Scientist: A glutamate on one of the target's helices sits amid several binder side chains. The target is a PhnB-like domain-containing protein from Actinomycetes, possibly just one domain of it: MSAGHVTVTPFLWFDANAEEAIERYLSVFDDAELLSEQRHPDGSLFIGEISVQGQRLTLMNGGPRVCLTDAFSLAVGVETQQEVDTISDGLIAGGGRQGRCGWLVDAFGLSWQVVPTALHRLLGDPDREAAGRAQAAMMAMDRLSIRDLEEAFAARTN

The starting design is this 86-residue minibinder: SLEEYLERLERNASVSSLILAFYRLLRKMRDAGLAEAVKEYKRELRRLVREYYAGKVSEREFKRRAVRLLREAMEEYMRSLRRRRR

Predicted starting complex, target first:
């Protein structure tokens, strides 16, 4: 074993629905794979491992002792409004909810942020007044709209 | 037989279990060198899953279409296994 191969993997605790969460994440993200699974003797899932857009995740059915909170979230960077909408809808379907500023809680209790890369460009722009308008627009949104962020940045419309 | 397996799967599996069975097959197909077929089947499965979660198809219709697709993929995988024994 090589000391240069230290890895860090988010390990997500679910009460009993990790199998459904795994299926959802594999279906929502284009570049996703099932890497492994361990099952109890009765066939129910104990632990599954997946790769999502290159990020390895481990999911365990650990029972009700602990639960996921919005103190932890996974951030999803996307390029298009269609990606924002499609990914957000897919994660929310079946019991999740859309939150503020691009945040959401999926149907299994995991929190996500779905953020267009355009936001980073607008907030990082040297024009600090325009960036401030984009930030204020973002703070007033639930699901992020690239067009609305760009219009706020430009400031010439009302 | 394959038909009996698929009929039991359609009748008895949850939506999530059926989808994961498909992903297990896709992994085996990728390991068998069928990367292009895997891309196509995965694309088709994902489209169907999106329609289901959008409420455009019922669970019953989703399962029917997913099992048909799974049958096609399984047959291709089994053909590849016969070729590899040569």
């Amino acid at each position: 074993m090589s000391a240069g191969h230290v890895t860090v993997t988010p390990f997500l605790w679910f009460d009993a629905n990790a199998e459904e969460a795994i299926e959802r994440y594999l279906s929502v993200f284009d570049d996703a794979e099932l890497l492994s699974e361990q099952r109890h003797p009765d066939g129910s899932l104990f632990i599954g491992e997946i790769s999502v857009q290159g990020q390895r995740l481990t999911l365990m059915n650990g029972g009700p002792r602990v639960c996921l909170t919005d103190a932890f979230s996974l951030a999803v960077g996307v390029e298009t409004q269609q990606e924002v909408d499609t990914i957000s809808d897919g994660l929310i379907a079946g019991g999740g909810r859309q939150g503020r500023c691009g945040w959401l809680v999926d149907a299994f209790g995991l929190s996500w942020q779905v953020v267009p890369t355009a936001l980073h460009r607008l907030l990082g722009d040297p024009d600090r007044e325009a960036a401030g308008r984009a930030q204020a627009a973002m703070m007033a949104m639930d699901r992020l709209s690239i067009r609305d962020l760009e219009e706020a940045f430009a400031a010439r419309t009302n | 037989s394959l038909e009996e397996y698929l009929e039991r799967l359609e009748r008895n599996a949850s939506v999530s279990s059926l989808i994961l069975a498909f992903y297990r097959l896709l992994r085996k197909m990728r390991d068998a060198g069928l990367a292009e077929a895997v891309k196509e089947y995965k694309r088709e499965l994902r489209r169907l899953v999106r329609e289901y979660y959008a409420g455009k198809v019922s669970e019953r219709e989703f399962k029917r279409r997913a099992v048909r697709l799974l049958r096609e993929a399984m047959e291709e995988y089994m053909r590849s296994l016969r070729r590899r024994r040569r």

Colleague: That glutamate is the target's E23, met by the binder's S16, I19 and L20 on helix 2 and Y53 on helix 3. All the structures and binding effects we discuss are computed, not measured.

Scientist: Call the best design so far the parent sequence. How does S16M + K42S + Y53F stack up against it?

Colleague: Far behind in predicted binding, with no reliable placement on the target. In the parent, S16 lies against target E20 and E23, K42 hydrogen-bonds to target A32's backbone, and Y53 to E23. Phenylalanine lacks the necessary hydroxyl and serine lacks lysine's reach, but no single edit can be blamed.

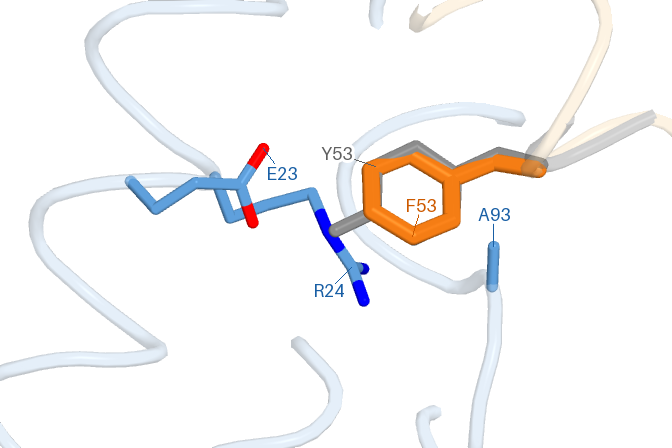
Y53F overlaid on the earlier pose near target E23 and R24, with the old side chain gray, the new orange and target residues blue. Each close-up shows one of several predicted models, with close polar atoms joined by dashes; only those that persist from model to model count as bonds in the text.

Scientist: Does Y23V + R24H + R50E strengthen the binder's hold?

Colleague: No, predicted binding is much weaker, and the pose is uncertain. Binder Y23 normally hydrogen-bonds to target L26's backbone, and binder R24 pairs with target E37. Valine's side chain cannot hydrogen-bond, and histidine is short and mostly neutral. R50 only grazes the target.

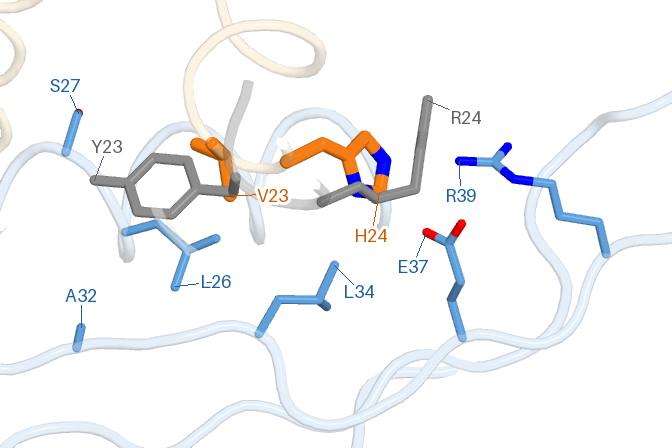
Y23V and R24H with target L26, L34, E37 and R39.

Scientist: Would S16Y + I19K + L20Y bind more poorly than the parent sequence?

Colleague: Yes, far more poorly in the prediction, which finds no convincing arrangement. These positions all meet target E23, and L20 also rests on target E19 and I22. The tyrosines may be too bulky for this close approach.

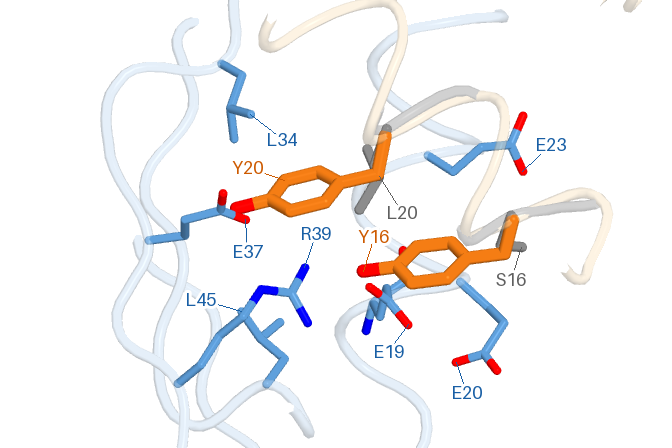
L20Y and S16Y overlaid on the earlier pose near target E19, E20 and E23.

Scientist: Where does I19V + Y23L + R46K stand?

Colleague: Far behind, as modelled, without a dependable pose. Valine trims the side chain facing target E23, and leucine removes the hydroxyl that bonds to target L26. R46 normally bonds to the target backbone from L26 to F29 and pairs with D30; lysine keeps the charge with fewer donors. This mutant cannot separate those effects.

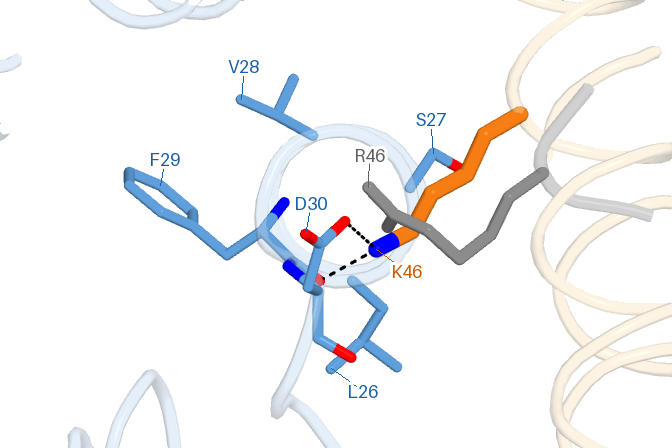
R46K beside target L26 through D30.

Scientist: Does I19H + R24H + V49N tighten binding?

Colleague: No, it is predicted to be much looser, with no trustworthy docking. Polar side chains replace the hydrocarbon that I19 and V49 present to target E23 and S27. R24H again probably forfeits the salt bridge to target E37.

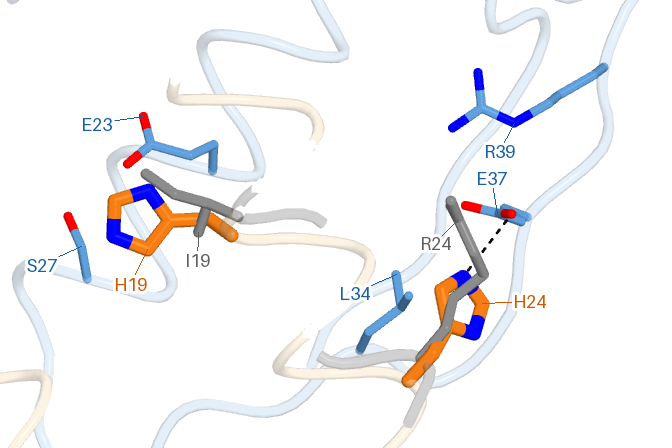
R24H and I19H with target E23, S27 and E37.

Scientist: Is S16A + I19V + R60E a poorer binder than the parent?

Colleague: No, it is predicted to bind more strongly and becomes the parent sequence. A16 keeps serine's contacts with target E20 and E23 and adds E19, while V19 still touches E23. Small nonpolar groups may fit well against the glutamates' carbon stems. Position 60, on helix 4, has no lasting target contact before or after.

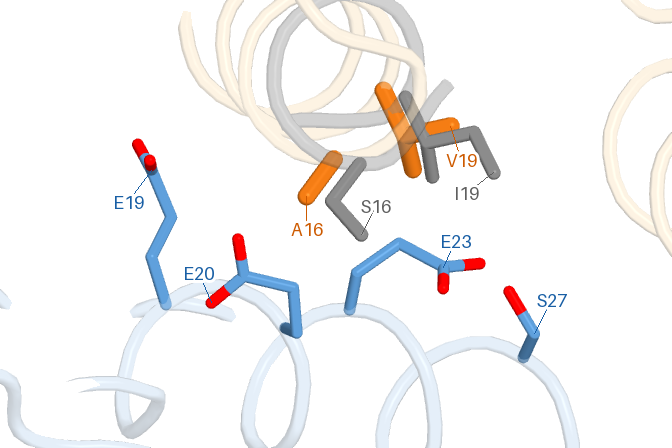
S16A and I19V beside target E19, E20 and E23.

Scientist: How does R27K + K42R + R46Y compare?

Colleague: It falls far behind in computed binding, and the binder shifts. R27 and K42 bond to the backbone of target L34 and A32 respectively, whereas their replacements merely brush the surface. Y46 bonds to target V28's backbone but loses the D30 salt bridge, and A16 leaves target E19. Preserving charge at 27 and 42 does not preserve their bonds here.

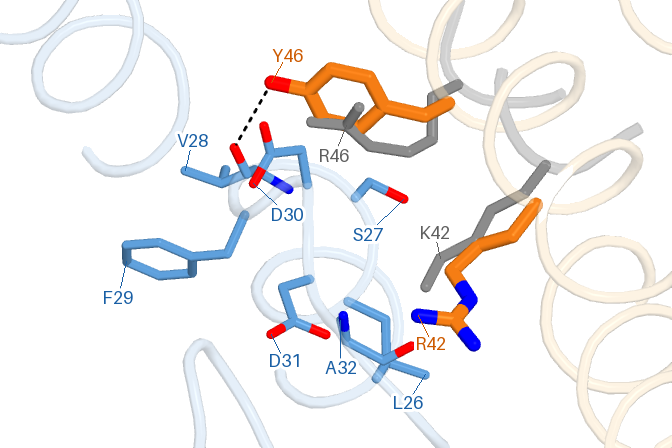
R46Y and K42R along target L26 through A32.

Scientist: Does S17D + V19F + R27E strengthen the hold?

Colleague: No, predicted binding drops sharply, and no pose is credible. Aspartate puts negative charge near target E19, phenylalanine adds bulk against target E23, and glutamate cannot replace R27 as a donor to the target backbone. Any of these could contribute.

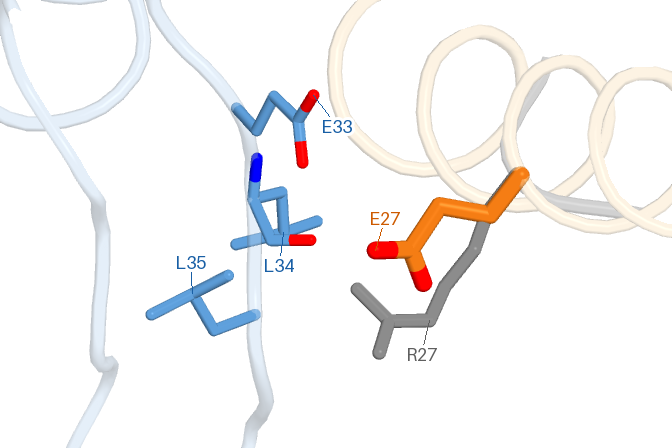
R27E overlaid on the earlier pose near target E33, L34 and L35.

Scientist: Should I expect poorer binding from A16K + V19A + R46A?

Colleague: Yes, much poorer by prediction. K16 retains only target E20, though A19 still touches E23. A46 rests on target S27 without arginine's backbone bond or D30 salt bridge. Binder L20 loses target I22, and Y23 loses its L26 bond and L34 contact. New polar contacts, including binder R24 with target E19, apparently don't compensate.

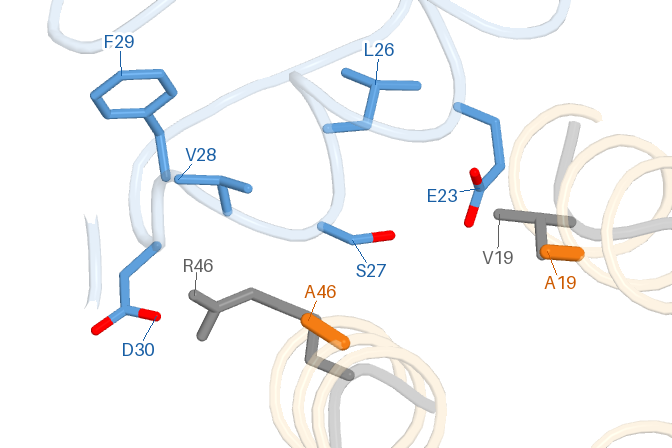
R46A and V19A with target E23, S27 and D30.

Scientist: How does L26Y + R46K + L81A stack up?

Colleague: Ahead in predicted binding, so it is the new parent sequence. K46 keeps the bond to target S27's backbone but gives up the D30 salt bridge, which therefore seems dispensable. Binder positions 26 and 81 make no sustained target contact either way, so the contacts don't explain the gain.

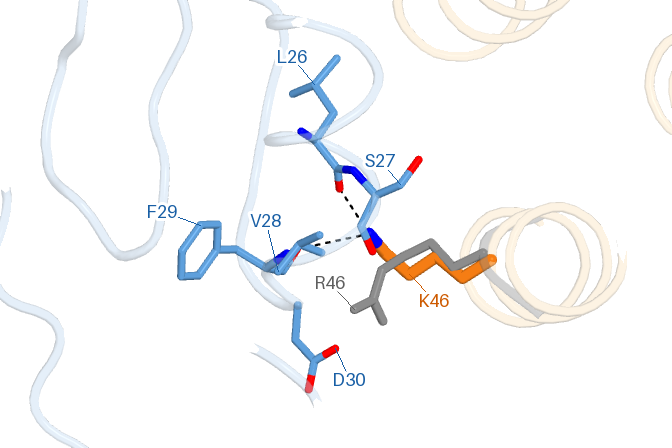
R46K with target S27, F29 and D30.

Scientist: Does A16L + S17T + L20Y improve the grip?

Colleague: No, it is modelled as far weaker, with no settled position. Binder S17 only skims target E19, but A16 and L20 lie directly against the target helix, and both grow. Crowding is plausible, as in the earlier L20Y mutant.

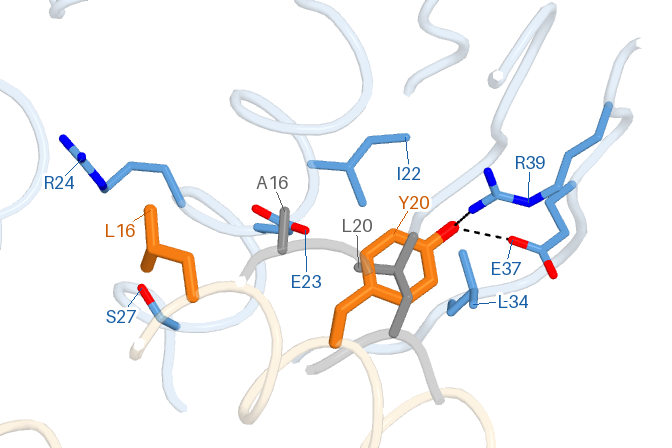
L20Y and A16L near target I22, E23 and L34.

Scientist: Would A21T + Y53R + V57I bind less well than the parent?

Colleague: No, predicted binding is stronger, and all three edits carry forward. R53 turns tyrosine's hydrogen bond with target E23 into a salt bridge and still lies against target R24, despite their like charges. That pairing may explain the gain, although T21 and I57, neither in steady contact with the target, could help indirectly.

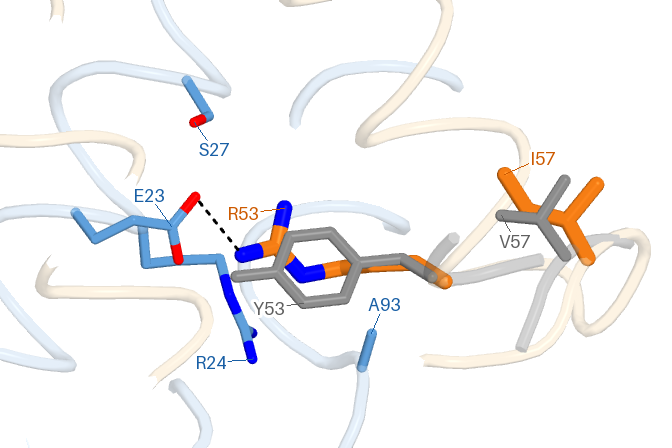
Y53R and V57I with target E23, R24 and S27.

Scientist: Where does V19N + R30V + R53I land?

Colleague: Far behind the parent in the prediction. N19 gains a hydrogen bond to target E23, but I53 loses the salt bridge there, touching target R24 and A93 instead. V30 gives up arginine's contact with target E33. Binder L20 also loses target I22, while K42 and K46 lose backbone bonds to target D30 and L26 respectively.

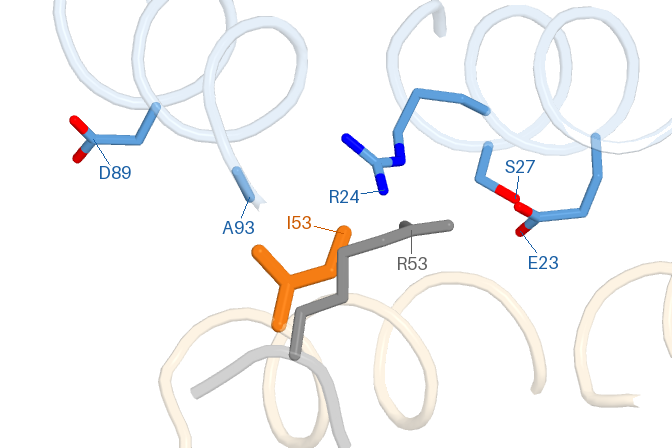
R53I near target E23, R24 and A93.

Scientist: Does S17R + R27W + R53E strengthen binding?

Colleague: No, it is predicted to weaken. R17 pairs with target E19 but approaches the positive R39. W27 moves arginine's backbone bond from target L35 to L34. E53 pairs with target R24 but faces E23's negative charge. Elsewhere, binder K42 gains a salt bridge to target E33, while Y23 loses its bond to target L26. New salt bridges alone don't ensure improvement.

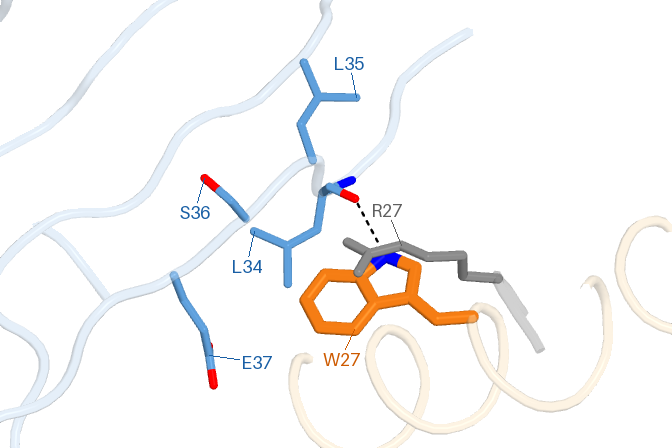
R27W beside target L34, L35 and S36.

Scientist: Is Y23Q + R24M + K46L a poorer binder than the parent?

Colleague: Yes, by a wide predicted margin, and its placement is unresolved. Glutamine lacks the ring that Y23 lays against target L26 and L34. Methionine cannot form a salt bridge with target E37, nor can leucine make K46's bonds to the backbone of target L26 and F29.

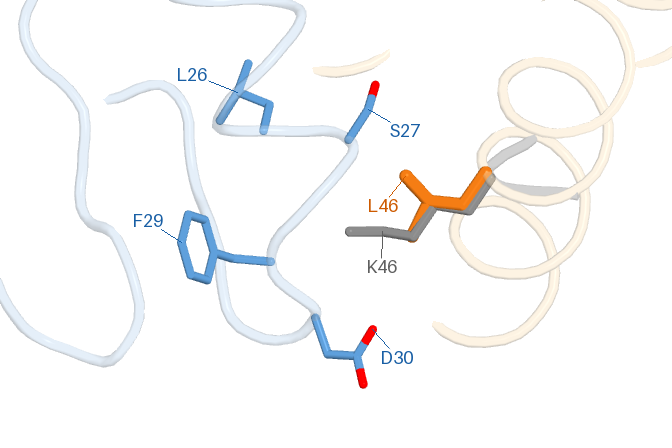
K46L overlaid on the earlier pose near target L26, F29 and D30.

Scientist: Which design comes out best overall?

Colleague: The one carrying S16A + I19V + A21T + L26Y + R46K + Y53R + V57I + R60E + L81A. Its predicted binding is far better than the start's, and its interface is modelled with confidence. The sequence is: SLEEYLERLERNASVASLVLTFYRLYRKMRDAGLAEAVKEYKRELKRLVREYRAGKISEEEFKRRAVRLLREAMEEYMRSARRRRR

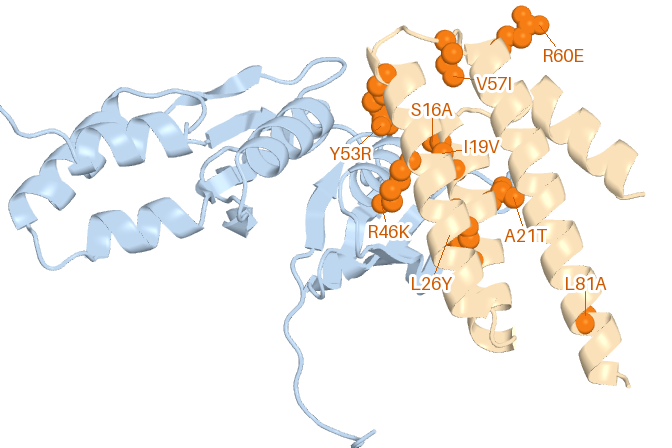
The final complex, with the target pale blue, the binder pale orange and side chains that differ from the start as orange spheres.

Scientist: What does this target want from a binder?

Colleague: The predictions favor compact nonpolar side chains, the binder's A16, V19 and L20, against the target helix from E19 to E23. They favor positive partners for its glutamates, with binder R53 at E23 and binder R24 at E37. They also favor long hydrogen-bond donors reaching the target backbone: Y23 to L26, R27 to L35, K42 to D30 and A32, and lysine or arginine at 46 to the stretch from L26 to F29.

Since every mutant combines edits, these preferences are inferences. The predictions argue against bulk at binder positions 16 and 20, acids facing target glutamates, losing the tyrosine at 23, and giving up the positive side chains at 24 and 46.